A helical surface that mixes leucine, alanine and phenylalanine with amide and charged side chains poses a double problem: a binder must cover the nonpolar patches while giving nearby polar groups partners to replace water. Here that surface belongs to a TIGR02301 family protein from Methylobacterium, and the binder is a 118-residue nanobody.

Target sequence: MHHRRNVTTRHAASLWAAAVIVLVAATAQGQEAPDVPAPKRNAAKLAGLVGFVNINCDKLRTDQDRFKSVIRSMGVDPDELDRDALLLQAQSYLAAYQKDVPGSCQKADELFGRSGRIIPGVFLAR

Starting nanobody: EVQLVESGGGLVQAGGSLRLSCAASGSISFSFLSRWYRQAPGKQRELVASIFSSGITDYVDSVKGRFTISRDNAENTLYLQMNSLKPEDTAVYYCWDYKGLFSRDQYWGQGTQVTVSS

Predicted structure:
Amino acid sequence: MHHRRNVTTRHAASLWAAAVIVLVAATAQGQEAPDVPAPKRNAAKLAGLVGFVNINCDKLRTDQDRFKSVIRSMGVDPDELDRDALLLQAQSYLAAYQKDVPGSCQKADELFGRSGRIIPGVFLAR
Amino acid sequence: EVQLVESGGGLVQAGGSLRLSCAASGSISFSFLSRWYRQAPGKQRELVASIFSSGITDYVDSVKGRFTISRDNAENTLYLQMNSLKPEDTAVYYCWDYKGLFSRDQYWGQGTQVTVSS
């Protein structure tokens, strides 16, 4: 077994260090939901927020048809949100929003309300 | 029609324990999110404890370490184990259930009185 000298001193070490840094950053960002594709994860975030609003935000109501339409536009079947891994994720997001009820109600309206900056019309005034 | 019925309330000395039960009747069982709330005389109703179908639980700070929420899906029953009771725990306790993301239906029990004497 010859030709193994100085492998660690070539340009490959610096490229591997850059790849390791990118991989660590990607795994740190993905560790919260490593087994769920981004469209399904974003759908679960919105679903958790919908549950939170229905329970906590007395000035808002959810347009259920609009909510389902938005989920479908993400490429996600809305029925998947009510079972298995996506249900568990939605519940985790809802629990997180519960830690700041006034702030989360305000953000729900700002981002997803009638004139919402991200996706308008998911929530409407009561 | 789902109806929630609490039991297990009563009079207990400070430092004592009680176990509240909430039975769901009808064709629908405890589902997405269940909670216990309480209301002391002259005060607003407050959240005491939550349990999700996933098993995630949460508690108001004043009861952490003393109260435990649980549910038994086979018996279709929600529980609140209350230990180390204090006079400030005196309230009517309500069970509550929320069916899921696509329903806005929330179900309330009628309440059970808990009185903690000093």

All structures and effects on binding are computed, and none has been tested by experiment. Residues are numbered sequentially along each chain, without an antibody numbering scheme. Each mutation is made in the reference, the best nanobody so far, whose binding loops are CDR1, CDR2 and CDR3.

## Variant 1: Phe52Met

Q: What happens when flexible methionine replaces an aromatic ring in CDR2?

A: Phe52Met is expected to hurt greatly. Phe52 rests against target Gln91, Leu94 and Ala95, whereas the variant yields no reliable model of the complex. A flat ring may cover this helix face better than a thin chain can.

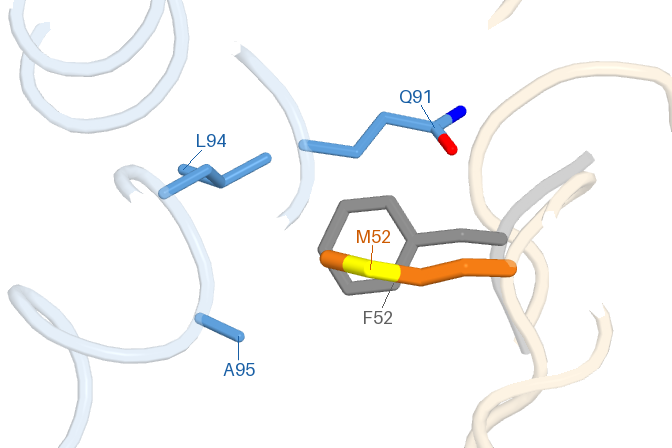
Phe52Met, with the old side chain in gray, the new one in orange, and target Gln91, Leu94 and Ala95 in blue. Here and below, any dashes link polar atoms that lie close in one sampled model; the text counts only contacts that most of the models share.

## Variant 2: Ser54Phe

Q: How does phenylalanine fare in place of a small CDR2 serine?

A: The calculation strongly disfavors Ser54Phe. Serine touches target Leu88 and hydrogen-bonds to target Gln91 through both backbone and side chain. The variant cannot be placed with confidence, plausibly because it loses the hydroxyl and crowds the helix.

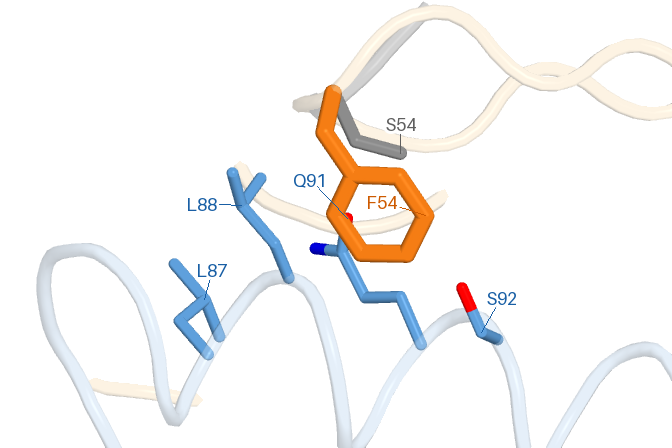
Ser54Phe laid onto the reference pose, beside target Leu87, Leu88, Gln91 and Ser92.

## Variant 3: Phe52Leu

Q: What does a branched aliphatic side chain do at binder position 52?

A: The predicted effect of Phe52Leu is negative. Leucine keeps contact with target Gln91 but not Leu94 or Ala95. Despite some new packing elsewhere, binder Phe32 and Tyr98 lose their hydrogen bonds to the target. Hydrophobicity alone seems insufficient here.

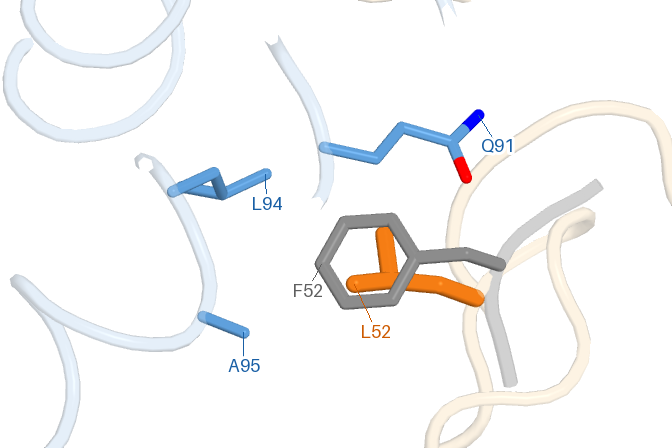
Phe52Leu with target Gln91, Leu94 and Ala95.

## Variant 4: Ser54Ile

Q: How does isoleucine compare with serine at binder position 54?

A: Ser54Ile is far inferior by the score, and no dependable pose emerges. Like phenylalanine, isoleucine adds bulk and removes the hydroxyl that bonds to target Gln91, so either change could be responsible.

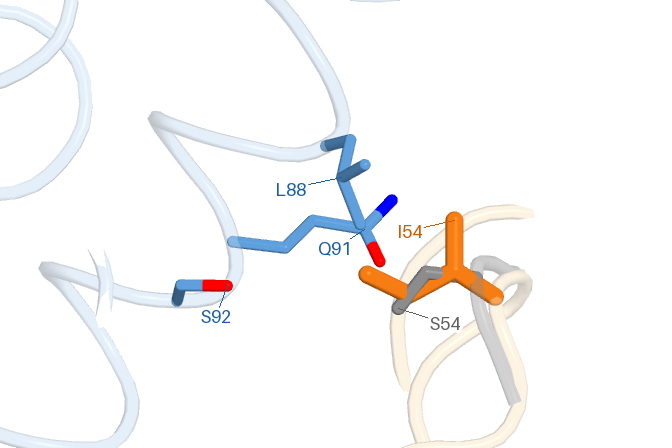
Ser54Ile with target Leu88, Gln91 and Ser92.

## Variant 5: Arg104Tyr

Q: What follows from exchanging a CDR3 arginine for tyrosine?

A: Arg104Tyr has a strongly negative predicted effect. Arginine only grazes target Asn54, Arg61, Thr62 and Gln64, yet the variant has no trustworthy bound model. Such light contacts do not explain the loss.

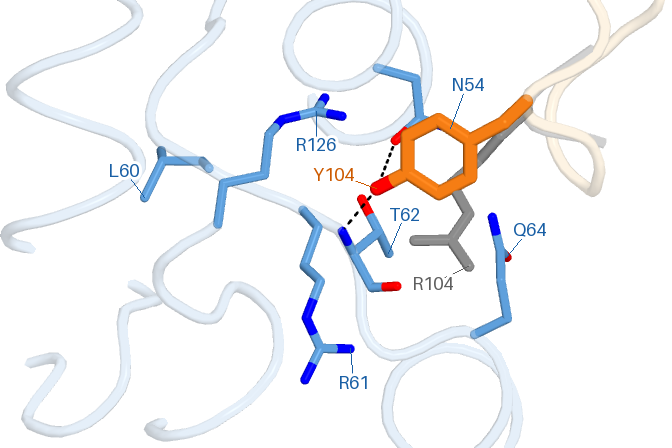
Arg104Tyr near target Asn54, Arg61, Thr62, Gln64 and Arg126.

## Variant 6: Tyr98Gln

Q: What if an amide replaces a phenol ring in CDR3?

A: Tyr98Gln is about level by the score and is not kept. Glutamine still lies against target Ile55 but lacks tyrosine's hydrogen bond to target Asn54. Elsewhere, binder Asp58 gains a salt bridge to target Lys99 while binder Phe32 loses contacts, so gains and losses may cancel.

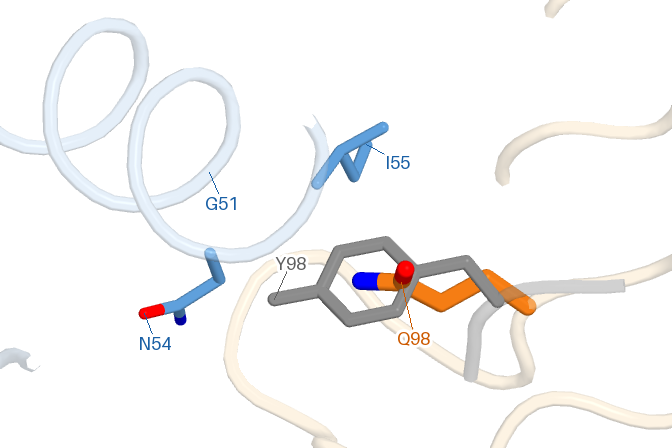
Tyr98Gln with target Gly51, Asn54 and Ile55.

## Variant 7: Arg104Phe

Q: How does a ring without a hydroxyl fare at binder position 104?

A: Arg104Phe is heavily disfavored by the calculation, and its placement is uncertain. With both aromatic replacements faring poorly, arginine's charge or flexibility may matter, though its sparse contacts offer no clear reason.

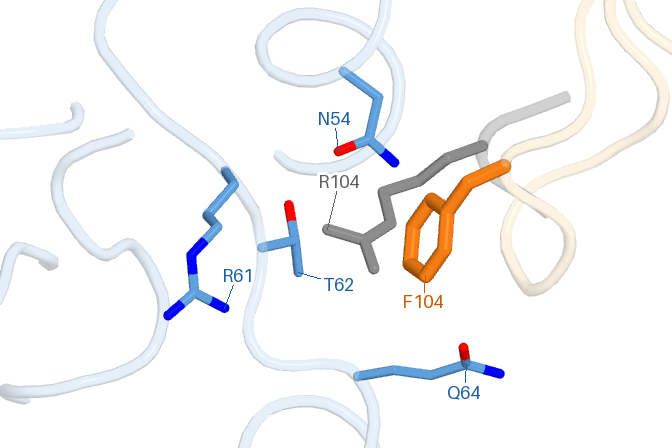
Arg104Phe near target Asn54, Arg61, Thr62 and Gln64.

## Variant 8: Phe102Ser

Q: What comes of shrinking a CDR3 phenylalanine to serine?

A: Phe102Ser is expected to hurt severely. The ring nestles among target Phe67, Lys68, Pro78, Leu81 and Asp82, and without it no convincing complex is found. Small, polar serine probably leaves this patch uncovered.

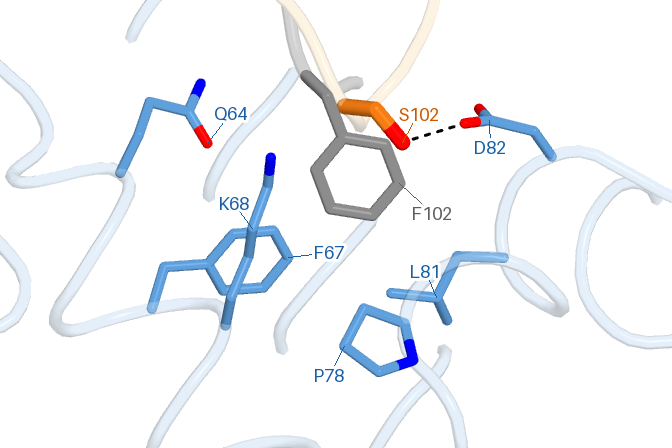
Phe102Ser with target Phe67, Lys68, Pro78, Leu81 and Asp82.

## Variant 9: Ser103Thr

Q: What does an added methyl group do at binder position 103 in CDR3?

A: Ser103Thr is expected to help, and this variant becomes the reference. Both residues merely brush target Asn54, so local contacts do not explain the gain. Binder Asp58 forms a salt bridge with target Lys99, perhaps because branched threonine alters the loop and the seating of the nanobody.

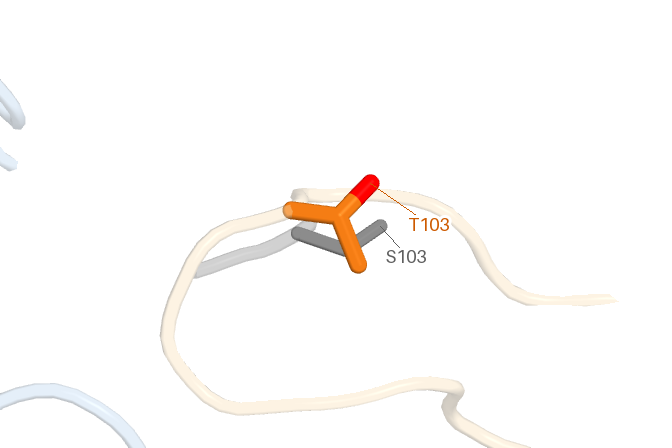
Ser103Thr, with no target residue close enough to be drawn.

## Variant 10: Phe52His

Q: With Thr103 in place, how does histidine do at binder position 52?

A: By the score, Phe52His is far inferior. Phenylalanine's contacts with target Gln91, Leu94 and Ala95 give way to an unresolved pose. Histidine is aromatic but smaller and more polar, which likely suits this largely nonpolar patch poorly.

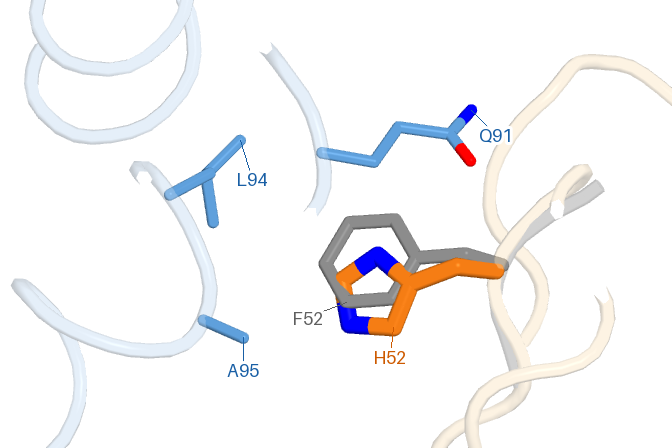
Phe52His laid onto the reference pose, beside target Gln91, Leu94 and Ala95.

## Variant 11: Arg35Tyr

Q: What happens when tyrosine replaces the CDR1 arginine?

A: The predicted effect of Arg35Tyr is large and negative. Arginine hydrogen-bonds to target Gln98, whereas tyrosine leans on target Ile55, which binder Trp96 ceases to contact. Binder Lys64 also comes near the like-charged target Lys99. The new packing apparently cannot repay these costs.

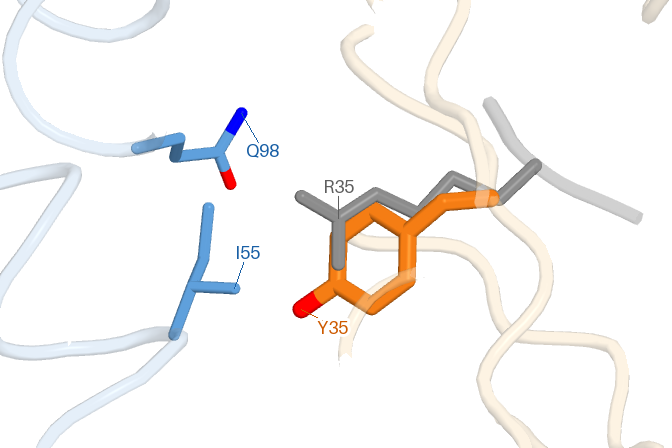
Arg35Tyr with target Ile55 and Gln98.

## Variant 12: Ser53His

Q: How does a larger polar side chain fare at binder position 53 in CDR2?

A: Ser53His is strongly disfavored by the calculation. Serine hydrogen-bonds to target Gln91, while the variant has no reliable pose. Histidine can also form hydrogen bonds, but its ring may not fit the geometry available to a short hydroxyl group.

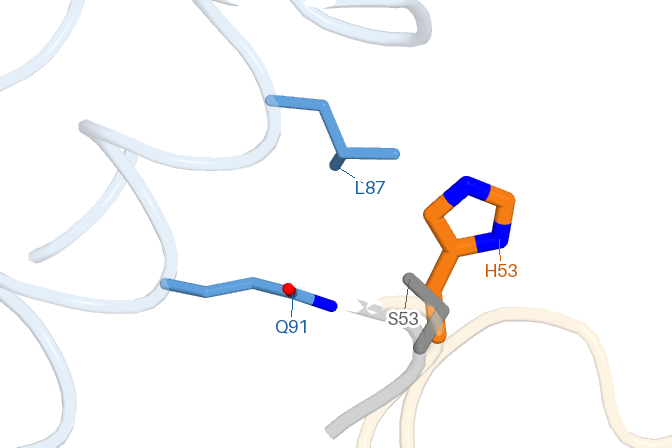
Ser53His with target Leu87 and Gln91.

## Variant 13: Leu101Ile

Q: What results from moving the branch point of a CDR3 side chain?

A: The calculation favors Leu101Ile, which joins Ser103Thr in the reference. Isoleucine retains leucine's contacts with target Ala47 and Leu81, reaches target Phe67, and hydrogen-bonds through its backbone to target Asn54 and Gln64. The backbone of binder Thr103 also bonds to target Asn54, and binder Gln106 regains its starting bond to that residue's backbone. Branching nearer the main chain may hold CDR3 in a shape that matches these amides.

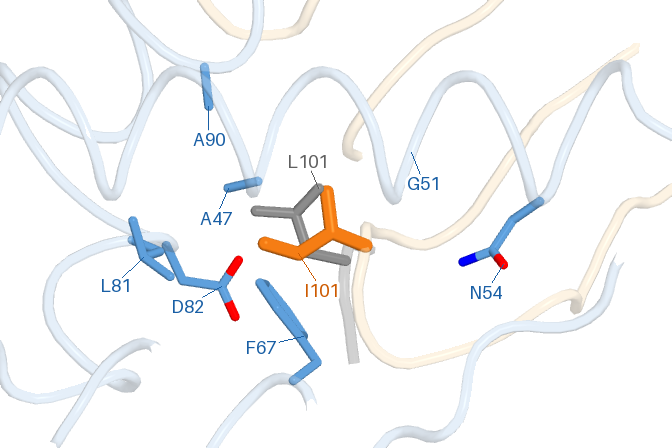
Leu101Ile with target Ala47, Asn54, Phe67 and Leu81.

## Variant 14: Phe52His

Q: How does histidine at binder position 52 fare now that Ile101 is present?

A: Phe52His is again expected to hurt greatly. No credible pose replaces the packing against target Gln91, Leu94 and Ala95, suggesting that the added CDR3 contacts cannot compensate.

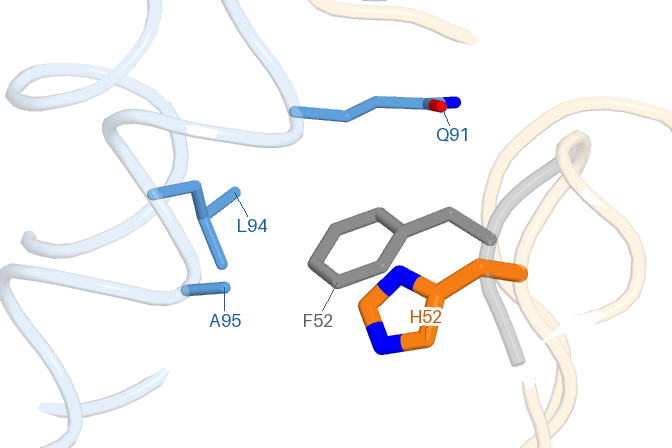
Phe52His with target Gln91, Leu94 and Ala95.

## Variant 15: Ser53His

Q: What does histidine at binder position 53 do in this same reference?

A: Ser53His remains far inferior by the score. Serine still bonds to target Gln91 in the reference, and the variant again cannot be positioned reliably. The preference for serine appears to outlast the CDR3 change.

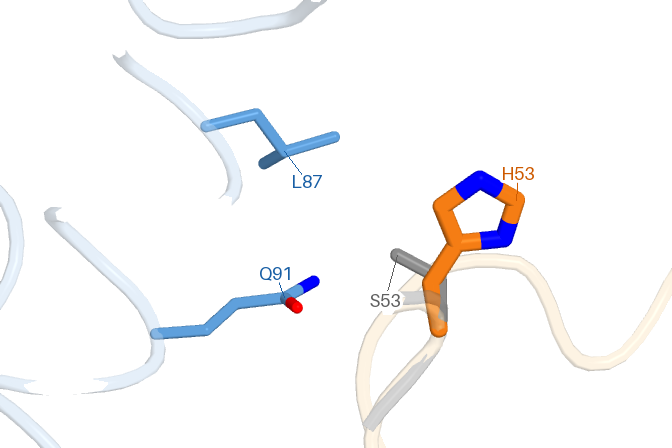
Ser53His beside target Leu87 and Gln91.

## Variant 16: Phe102Tyr

Q: What is the effect of adding a hydroxyl to the ring at binder position 102?

A: For Phe102Tyr, the predicted effect is strongly negative. Tyrosine keeps the contacts with target Phe67, Lys68, Pro78 and Asp82 and adds Leu81. It also hydrogen-bonds to the backbone of target Pro78 and, through its own backbone, to target Gln64. However, binder Ile101 loses its bond to Gln64, and binder Ile56 and Tyr98 lose some packing. Accommodating the hydroxyl may disturb the wider interface, though the contacts do not readily explain so large a penalty.

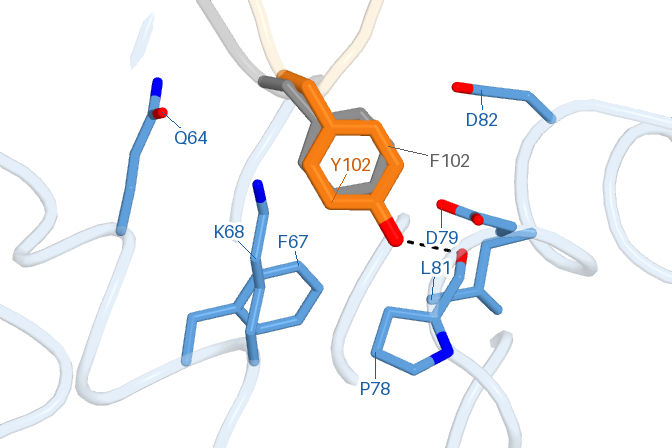
Phe102Tyr with target Gln64, Phe67, Lys68, Pro78, Leu81 and Asp82.

## Variant 17: Phe102Leu

Q: How does leucine compare with phenylalanine at the same position?

A: The calculation heavily disfavors Phe102Leu. Leucine touches target Pro78 and Asp82 and gains a backbone hydrogen bond to target Gln64, but no longer reaches target Phe67 or Lys68. CDR2 also loses packing against target Leu88. Together with serine and tyrosine, this suggests a patch best matched by an unsubstituted ring.

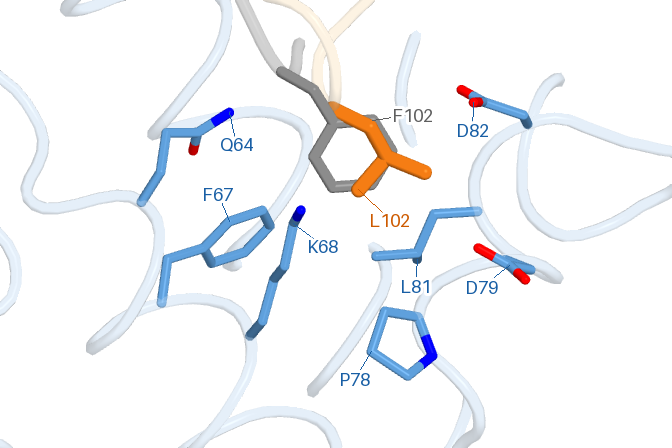
Phe102Leu with target Gln64, Phe67, Lys68, Pro78 and Asp82.

## Variant 18: Phe32Trp

Q: What happens when a CDR1 phenyl ring becomes an indole?

A: Phe32Trp is superior by the score and is kept. Tryptophan preserves the packing against target Leu87, Gln91 and Leu94 and the backbone bond to Gln91, while adding a hydrogen bond to target Asp82. Its ring NH, a donor that phenylalanine lacks, plausibly accounts for the gain. Binder framework residue Leu47 also comes to rest on target Gln98.

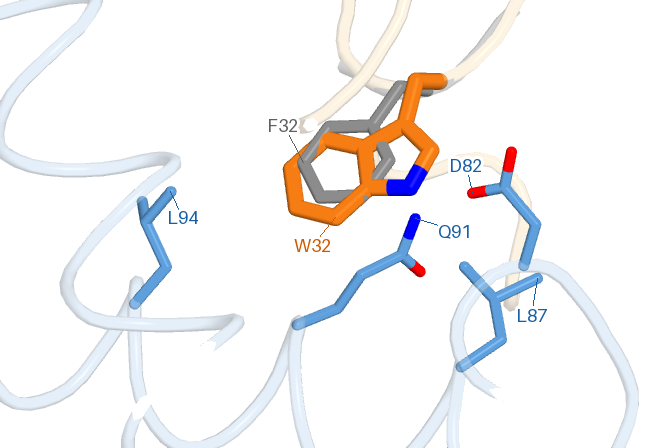
Phe32Trp with target Asp82, Leu87, Gln91 and Leu94.

## The resulting design

The best design overall is Phe32Trp + Leu101Ile + Ser103Thr. It is far superior to the start by the score, and its interface is modelled with confidence.

Final sequence: EVQLVESGGGLVQAGGSLRLSCAASGSISFSWLSRWYRQAPGKQRELVASIFSSGITDYVDSVKGRFTISRDNAENTLYLQMNSLKPEDTAVYYCWDYKGIFTRDQYWGQGTQVTVSS

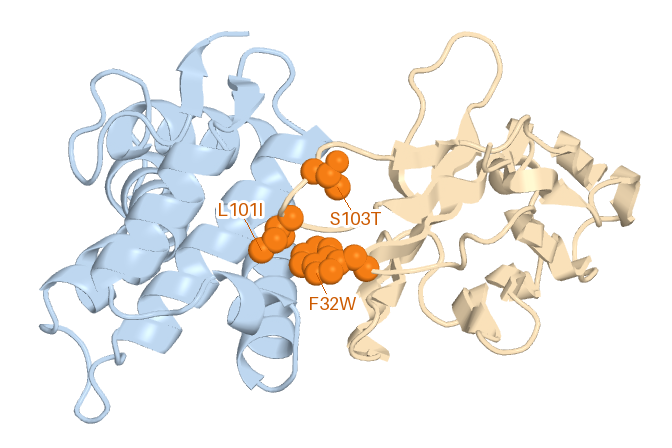
The whole final complex, with the target in pale blue, the binder in pale orange, and binder Trp32, Ile101 and Thr103 as orange spheres.

## What this target wants

Along the target helix from Leu87 to Lys99, the predictions favor aromatic packing combined with hydrogen bonds to the glutamines. Binder Trp32 and Phe52 supply the rings, small Ser53 and Ser54 bond to target Gln91, and Arg35 reaches target Gln98. Acidic binder Asp58 pairs with target Lys99.

In CDR3, they favor beta-branched Ile101 and Thr103 on either side of Phe102. This places nonpolar side chains against target Ala47, Phe67, Pro78 and Leu81, and backbone groups against target Asn54 and Gln64. Binder Trp96 and Tyr98 cover target Ile55, with glutamine tolerated in place of the tyrosine.

The predictions disfavor every tested replacement of binder Phe52 and Phe102, bulky residues at binder positions 53 and 54, and the aromatic substitutes tried for Arg35 and Arg104. They favor conservative changes that preserve the existing packing while adding polar contacts around it.